# Antibody Fv variants against a bacterial Fido domain-containing protein

The target was a bacterial Fido domain-containing protein.

Target sequence: MEDIIFLSVDDVLLLHTDTIEIGCGSYGIRDHSLLDAAVAMPRQQFGGDYLHQDLPGMAASHMFHISQSHPFIYGSKRTAVLSDLVFLSLNGIRELPDPNELERVTLQVAAGEMGKDVSTRWIRNQVSGKK

Starting Fv, numbered sequentially along each chain: VH: QITLKESGPTLVKPTQTLTLTCSFSGFSLDDFFLTVGWIRQPPGKALEWLALIRANDRTFHTTSLKTRLTISKDTSKNQVVLTMTNMDPVDTATYYCAREPRFTIRIEKNPPIWGQGTTVTVSS VL: ELVLTQPPSVSAAPGQKVTISCSGSSSNDYGHGVSWYQQLPGTAPKLLIYDSNKRLSGIPDRFSGSKSGTSATLGITGLQTGDEADYYCGTYDFSERRYVFGGGTELTVL

Predicted structure:
């Protein structure tokens, strides 16, 4: 049985503070309920099994739900990228997605141009070492 | 095996600049998941967080002292340096450096470890 | 600006229970994790409780923490003379990107 390390709300907030330059953007939670929901998605279960059945799927869930629900006034997309990468790193993934490519994917997700299944498959391919 | 030790002058005159060095071993500040910070405690008074530094030279400072504080690191020497300008007698305190985890989820793997502190007196 | 307020002192006899409160100055309904530190005389502070209610490994289970709204509480049961110390709460202020300590509470065991 593997113990998966999940980010807490406070951990995501710490990542958010890293995305904001003083004077360029504002720290602030736009919607606490959306933040709580987005942070909870990677660990959701049905019938005792995780809905997202591998680490890349859980990481993609961070990226998707934070970027789609826009829980912050500024920096939701950058926070989504960081949460994905930090989750993978914490759980022992050594070959992480390229941050610039992940940002491009995240922008497409936020714009509604890429769905959850496509973005999840892309992230899974990045960490498999196949390409 | 992880140690931190503060060093620097114990007596400073008003208006002078204080420079404190935190020398550490058993970890690297290139580790994305670790931070080194400074906390002070005036005699008989509460703890006051001052600043921290981590990988990529990101730094954070307490707002009230931001213009007086500079924090830097030398990873090759395993040192973090705090500089505080324009010292005043109210800055008399014990100064601690501490290694802390960047994220709460790492706190059991990387529990906070404090140095023993160094007492700095600011007096004419 | 976030200020954490603690009672200046508390006391109780050996074997008794004591609680120490930590109240936030702002209406911060969003749950920020609160830490509790013990500072024995002449020593650096030691972390006891993190994330409001999680005990660091090696800390006796007679230490406990809880949080409700903007107020957090450290509980100590079965008081021992060695528990005589200063206790600090602390939390991160995400909007100011700085850490904040409470004013501290001196525990006397009589």

No experiment stands behind these structures or binding outcomes; all are computed predictions.

## Aromatic and arginine contacts across both chains

Step 1 combined heavy R58K with light Y30G/H32Y/R97K and was predicted to leave the Fv a poorer binder than the starting design. Light Tyr30 had covered target residues including Leu13, Ile29 and Leu35 and hydrogen-bonded to Asp36, while both arginines had bonded to the target backbone. Losing these contacts may have mattered, but the variant could not be placed reliably.

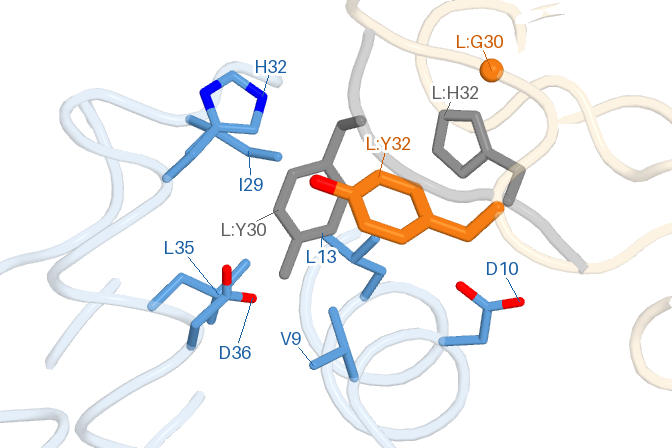
Light Y30G/H32Y overlaid on the earlier pose near target Leu13, Ile29 and Asp36, with old side chains gray, new ones orange and target residues blue. Each close-up shows one of several predicted models, with close polar atoms joined by dashes; the text counts only contacts that most of the models share.

In step 2, the heavy F32Y/I105V and light Y92W/F94M variant was predicted to bind far less strongly than the start. The original heavy residues had touched target Val86, Ile5 and Leu90, and both light rings had rested against target Leu14. The replacements kept a broadly hydrophobic character but changed shape. With no dependable pose, none could be singled out.

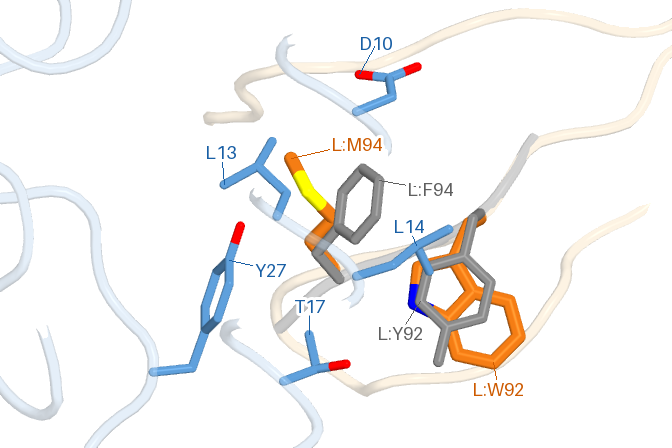
Light Y92W/F94M overlaid on the earlier pose beside target Leu13, Leu14, Thr17 and Tyr27.

With heavy R54Y/F103Y/R106A and light H32D in step 3, the predicted interaction was severely undermined. Heavy Arg54 had formed a salt bridge with target Asp18, which tyrosine could not reproduce, and heavy Phe103 and Arg106 had both supplied packing. The new contacts remained uncertain.

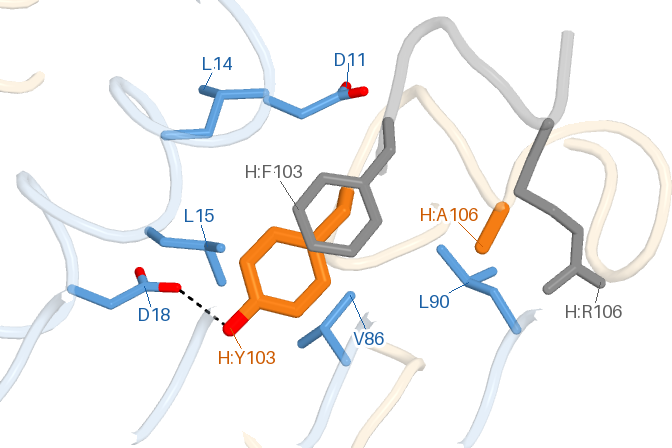
Heavy F103Y/R106A with target Asp11, Leu14, Leu15, Val86 and Leu90.

Computed binding after heavy R54Q/F103Y in step 4 was far worse than that of the start, and no trustworthy pose emerged. Glutamine removed a positive charge facing target Asp18. Tyrosine added a hydroxyl to a ring that had sat among target Leu14, Leu15 and Val86, where a polar group could be costly to bury. Either replacement might have been responsible.

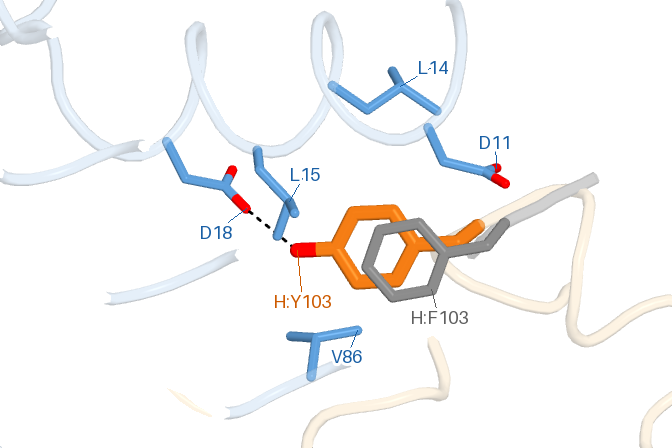
Heavy F103Y among target Leu14, Leu15, Asp18 and Val86.

In step 5, the light S95G/R97S variant's modelled hold on the target was looser than that of the start, which remained the current lead. Light Ser95 had touched target Tyr27, and light Arg97 had reached target Thr17, Ile22 and the Ile20 backbone. Shorter residues plausibly gave up that reach, although their placement was unresolved.

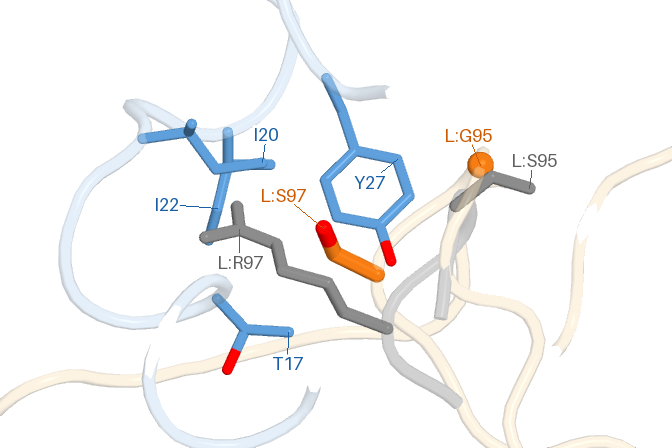
Light S95G/R97S near target Thr17, Ile20, Ile22 and Tyr27.

## The surfaces around target Leu90 and Leu13

In step 6, heavy R106L was predicted to make the Fv a better binder than the start. Arginine and leucine both lay against target Leu90, so the likely advantage was a nonpolar partner for a nonpolar surface, with no charge to keep solvated. Elsewhere, light Tyr30 lost contact with target Val9. This variant became the current lead.

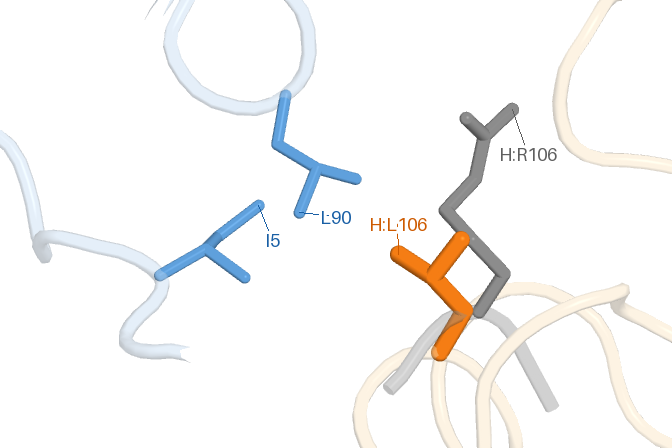
Heavy R106L beside target Ile5 and Leu90.

The step 7 variant, heavy F33L with light Y92M, was predicted to bind less strongly than the current lead. Heavy Leu33 kept the phenylalanine's contact with target Leu90 but no longer reached Ser89. Light Tyr92 had leaned on target Leu14, whereas methionine found no stable partner. Packing thinned at both sites, and the variant was set aside.

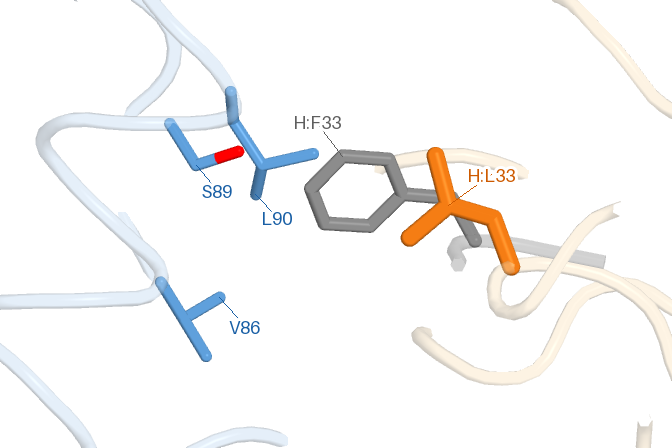
Heavy F33L near target Val86, Ser89 and Leu90.

In step 8, heavy F33L with light Y30N/G31I/F94G reinforced the predicted interaction. Light Asn30 gave up the tyrosine's contacts with target His32 and Asp36, light Gly94 gave up a ring lying across target Leu13, Leu14 and Tyr27, and heavy Leu33 again missed target Ser89. In return, light Ile31 settled against target Leu13, Tyr27 and Ile29, where glycine had only grazed Asp10.

Elsewhere, light His32 gained packing with target Leu13, and heavy Thr104 and the heavy Ile105 backbone gained hydrogen bonds to target Asp10 and Asp11, respectively. The gains apparently outweighed the losses, though no single replacement could be credited. All four were carried into the current lead.

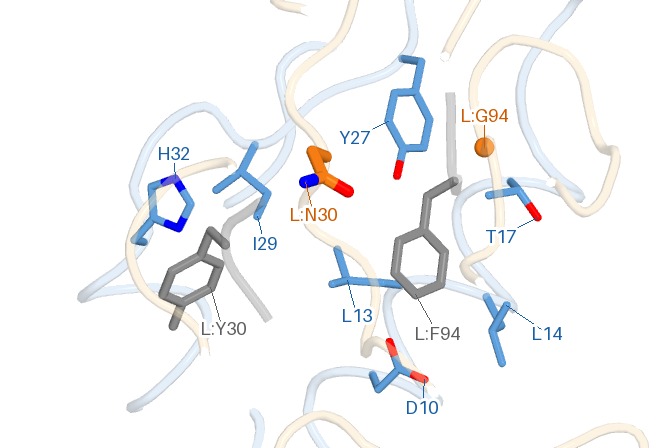
Light Y30N/F94G with target Leu13, Leu14, Tyr27, Ile29 and His32.

## The target helix from Asp10 to Asp18

Predicted binding after light G94N in step 9 was far worse than that of the current lead. Glycine had only brushed target Thr17, Ile20 and Tyr27, and the asparagine variant had no reliable pose. A polar amide or altered loop geometry may have been unfavorable. Size alone seemed an incomplete explanation, since phenylalanine had occupied this position earlier.

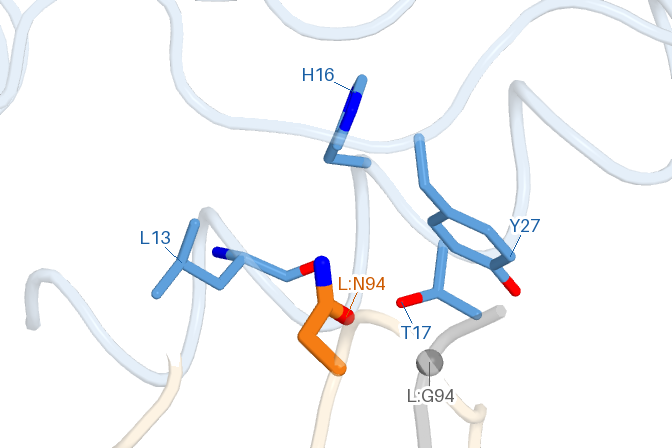
Light G94N near target Leu13, His16, Thr17 and Tyr27.

In step 10, the heavy R54K variant's computed hold was far looser than the current lead's. Lysine retained the salt bridge to target Asp18, while light Ser95 and Arg97 lost packing with target Tyr27 and Ile22 and other light-chain contacts appeared. These changes did not clearly explain so large a drop. Arginine's flat guanidinium group may have offered a hydrogen-bond geometry that lysine could not match.

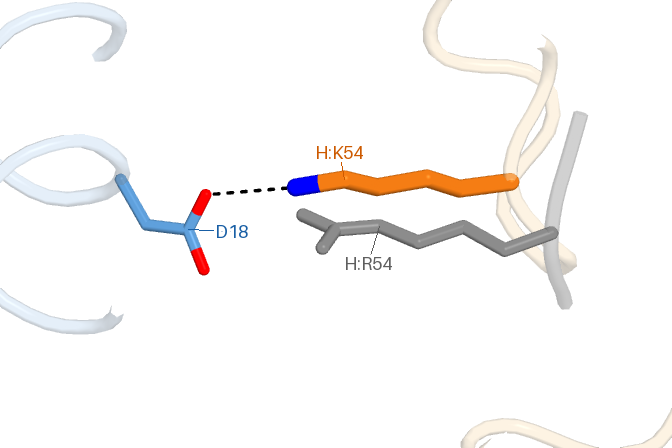
Heavy R54K facing target Asp18.

Step 11, heavy I105W/L106G with light G94R/S95G, was predicted to leave a much poorer binder than the current lead. Tryptophan extended the isoleucine's footprint to target Leu7, Val86 and Leu90, and light Arg94 formed a salt bridge with target Asp10. However, neither new glycine held a contact, the pose shifted, and heavy Leu33, Phe103 and Thr104 lost their links to target Leu90, Val86 and Asp10, respectively. The added contacts seemed to come at the expense of established ones.

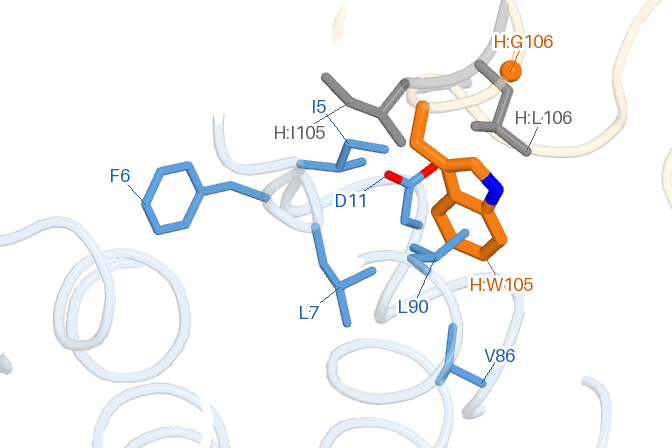
Heavy I105W/L106G with target Ile5, Leu7, Asp11, Val86 and Leu90.

In step 12, the light H32Y variant was expected to bind far less strongly than the current lead. Histidine had nestled against target Leu13 and Leu14 and hydrogen-bonded to Tyr27; tyrosine merely skimmed target Thr17 and Asp18 in a shifted pose. Hydrogen bonds from heavy Thr104 to target Asp10 and heavy Ile105 to target Asp11 also disappeared. The larger ring apparently did not fit the histidine's site.

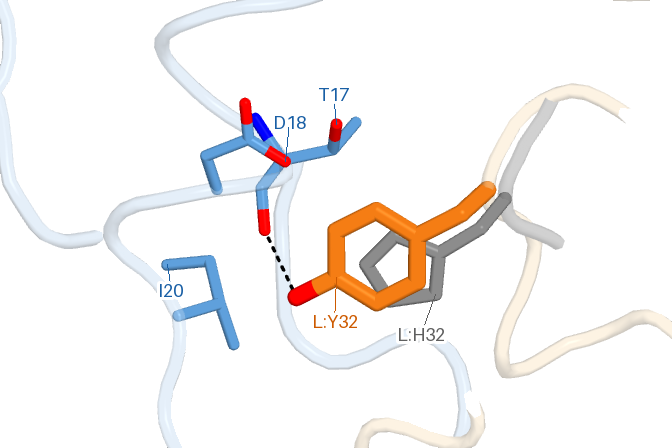
Light H32Y near target Thr17, Asp18 and Ile20, with the old binder overlaid on the new pose.

## The CDR3 loops and target Asp10, Asp11 and Glu21

With heavy I105R and light D29N in step 13, the modelled interaction was undermined. Arginine kept the isoleucine's contacts with target Ile5 and Asp11 and added packing and a hydrogen bond at target Phe6. Light residue 29 stayed peripheral. The contacts did not explain the decline, and neither replacement was kept.

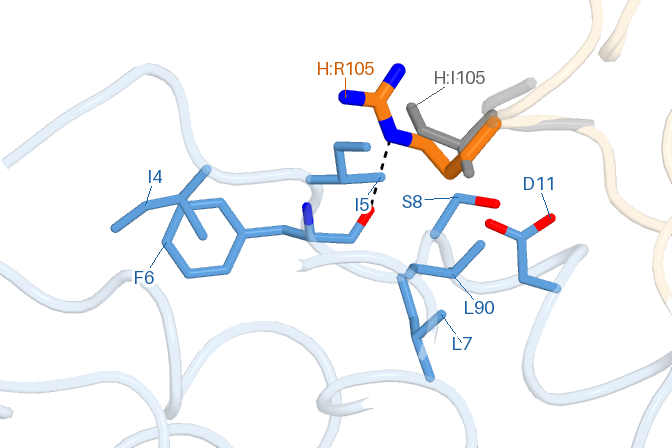
Heavy I105R beside target Ile5, Phe6 and Asp11.

In step 14, binding after heavy L33H/T104L and light S95T/R97S was predicted to be far worse than that of the current lead. Heavy Leu104 put a nonpolar side chain against target Asp10, where threonine had offered a hydrogen bond. Light Ser97 lost the arginine's bonds to the target Thr17 and Ile20 backbone, and light Thr95 scarcely reached target Tyr27. New hydrogen bonds from heavy His33 to target Ser89 and light Ser97 to target Glu21 apparently did not compensate.

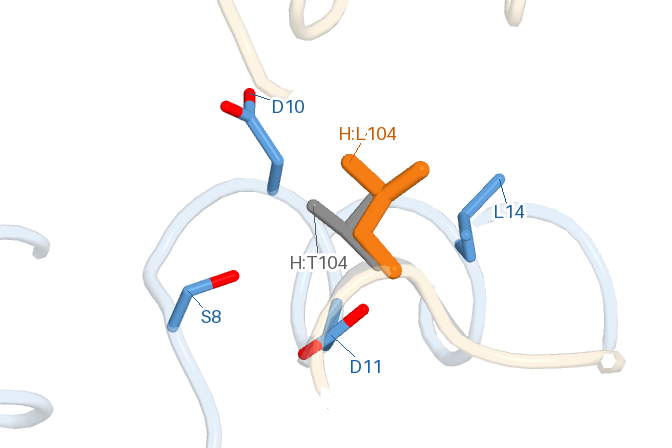
Heavy T104L with target Ser8, Asp10, Asp11 and Leu14.

In step 15, the light Y92N/G94F variant's expected hold was about as firm as the current lead's. The restored ring spread across target Asp10, Leu13, Leu14, Thr17 and Tyr27, while light Asn92 surrendered the tyrosine's packing with Leu14 and Thr17. Salt bridges to target Glu21 appeared as hydrogen bonds to Asp10 and Asp11 were lost. The changes may have cancelled, and the current lead stayed in place.

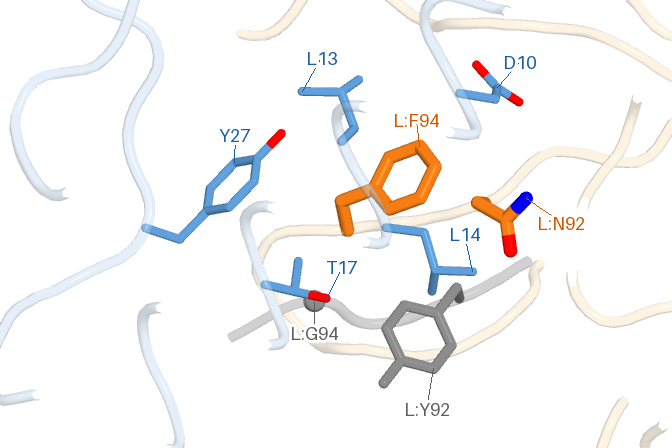
Light Y92N/G94F against target Asp10, Leu13, Leu14, Thr17 and Tyr27.

In step 16, heavy L33F/I105S was predicted to give a better binder than the current lead. Heavy Phe33 recovered contact with target Ser89 alongside Leu90. Heavy Ser105 gave up the isoleucine's packing but kept its backbone hydrogen bond to target Asp11 and added one from its hydroxyl, a natural partner for a carboxylate. Heavy Arg58 and light Arg97 also gained salt bridges to target Glu21. Both replacements were kept, although their separate contributions were unknown.

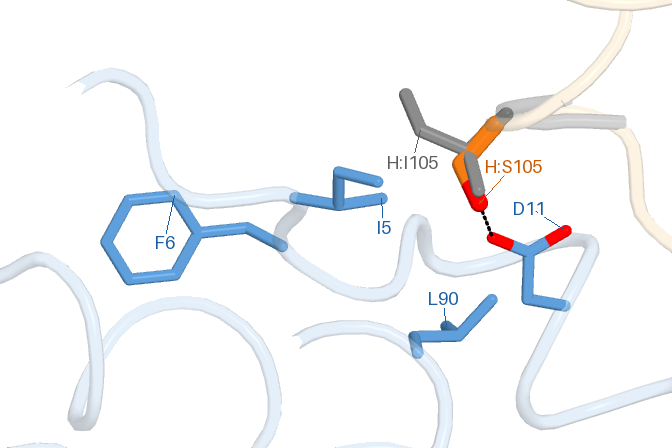
Heavy I105S near target Ile5, Phe6, Asp11 and Leu90.

## The whole interface

The step 16 variant was the best overall, with predicted binding far better than the start's. It carried heavy I105S/R106L and light Y30N/G31I/F94G, heavy position 33 having returned to phenylalanine.

Final Fv: VH: QITLKESGPTLVKPTQTLTLTCSFSGFSLDDFFLTVGWIRQPPGKALEWLALIRANDRTFHTTSLKTRLTISKDTSKNQVVLTMTNMDPVDTATYYCAREPRFTSLIEKNPPIWGQGTTVTVSS VL: ELVLTQPPSVSAAPGQKVTISCSGSSSNDNIHGVSWYQQLPGTAPKLLIYDSNKRLSGIPDRFSGSKSGTSATLGITGLQTGDEADYYCGTYDGSERRYVFGGGTELTVL

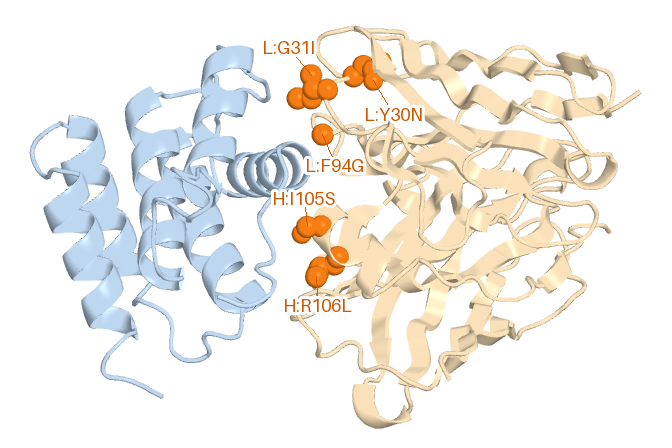
The final complex, with the target pale blue, the binder pale orange and side chains that differ from the start shown as orange spheres.

The predictions favored a binder that met the target's acidic helix with arginines and hydrogen-bond donors. Heavy Arg54 and Arg102 paired with target Asp18, and heavy Arg58 and light Arg97 with target Glu21. Small hydroxyl side chains at heavy 104 and 105 served target Asp10 and Asp11, with light His32 and the light Gly33 backbone also bonding to Asp10.

Around these polar contacts, the models favored well-fitted hydrophobic side chains. Heavy Phe33 and Leu106 covered target Leu90, heavy Phe103 met target Leu15 and Val86, light Ile31 lay against target Leu13, Tyr27 and Ile29, and light Tyr92 rested on target Leu14 and Thr17. Of the retained replacements, only heavy R106L was tested alone.

The clearest things to avoid were lysine at heavy 54, tyrosine at light 32 and asparagine at light 94, each of which sharply weakened predicted binding by itself. Heavy F103Y, heavy T104L, larger residues at heavy 105 and replacements of light Arg97 were also disfavored, but only in combinations. Neither a conserved charge nor extra contacts ensured better predicted binding, so shape and hydrogen-bond geometry appeared to matter as well.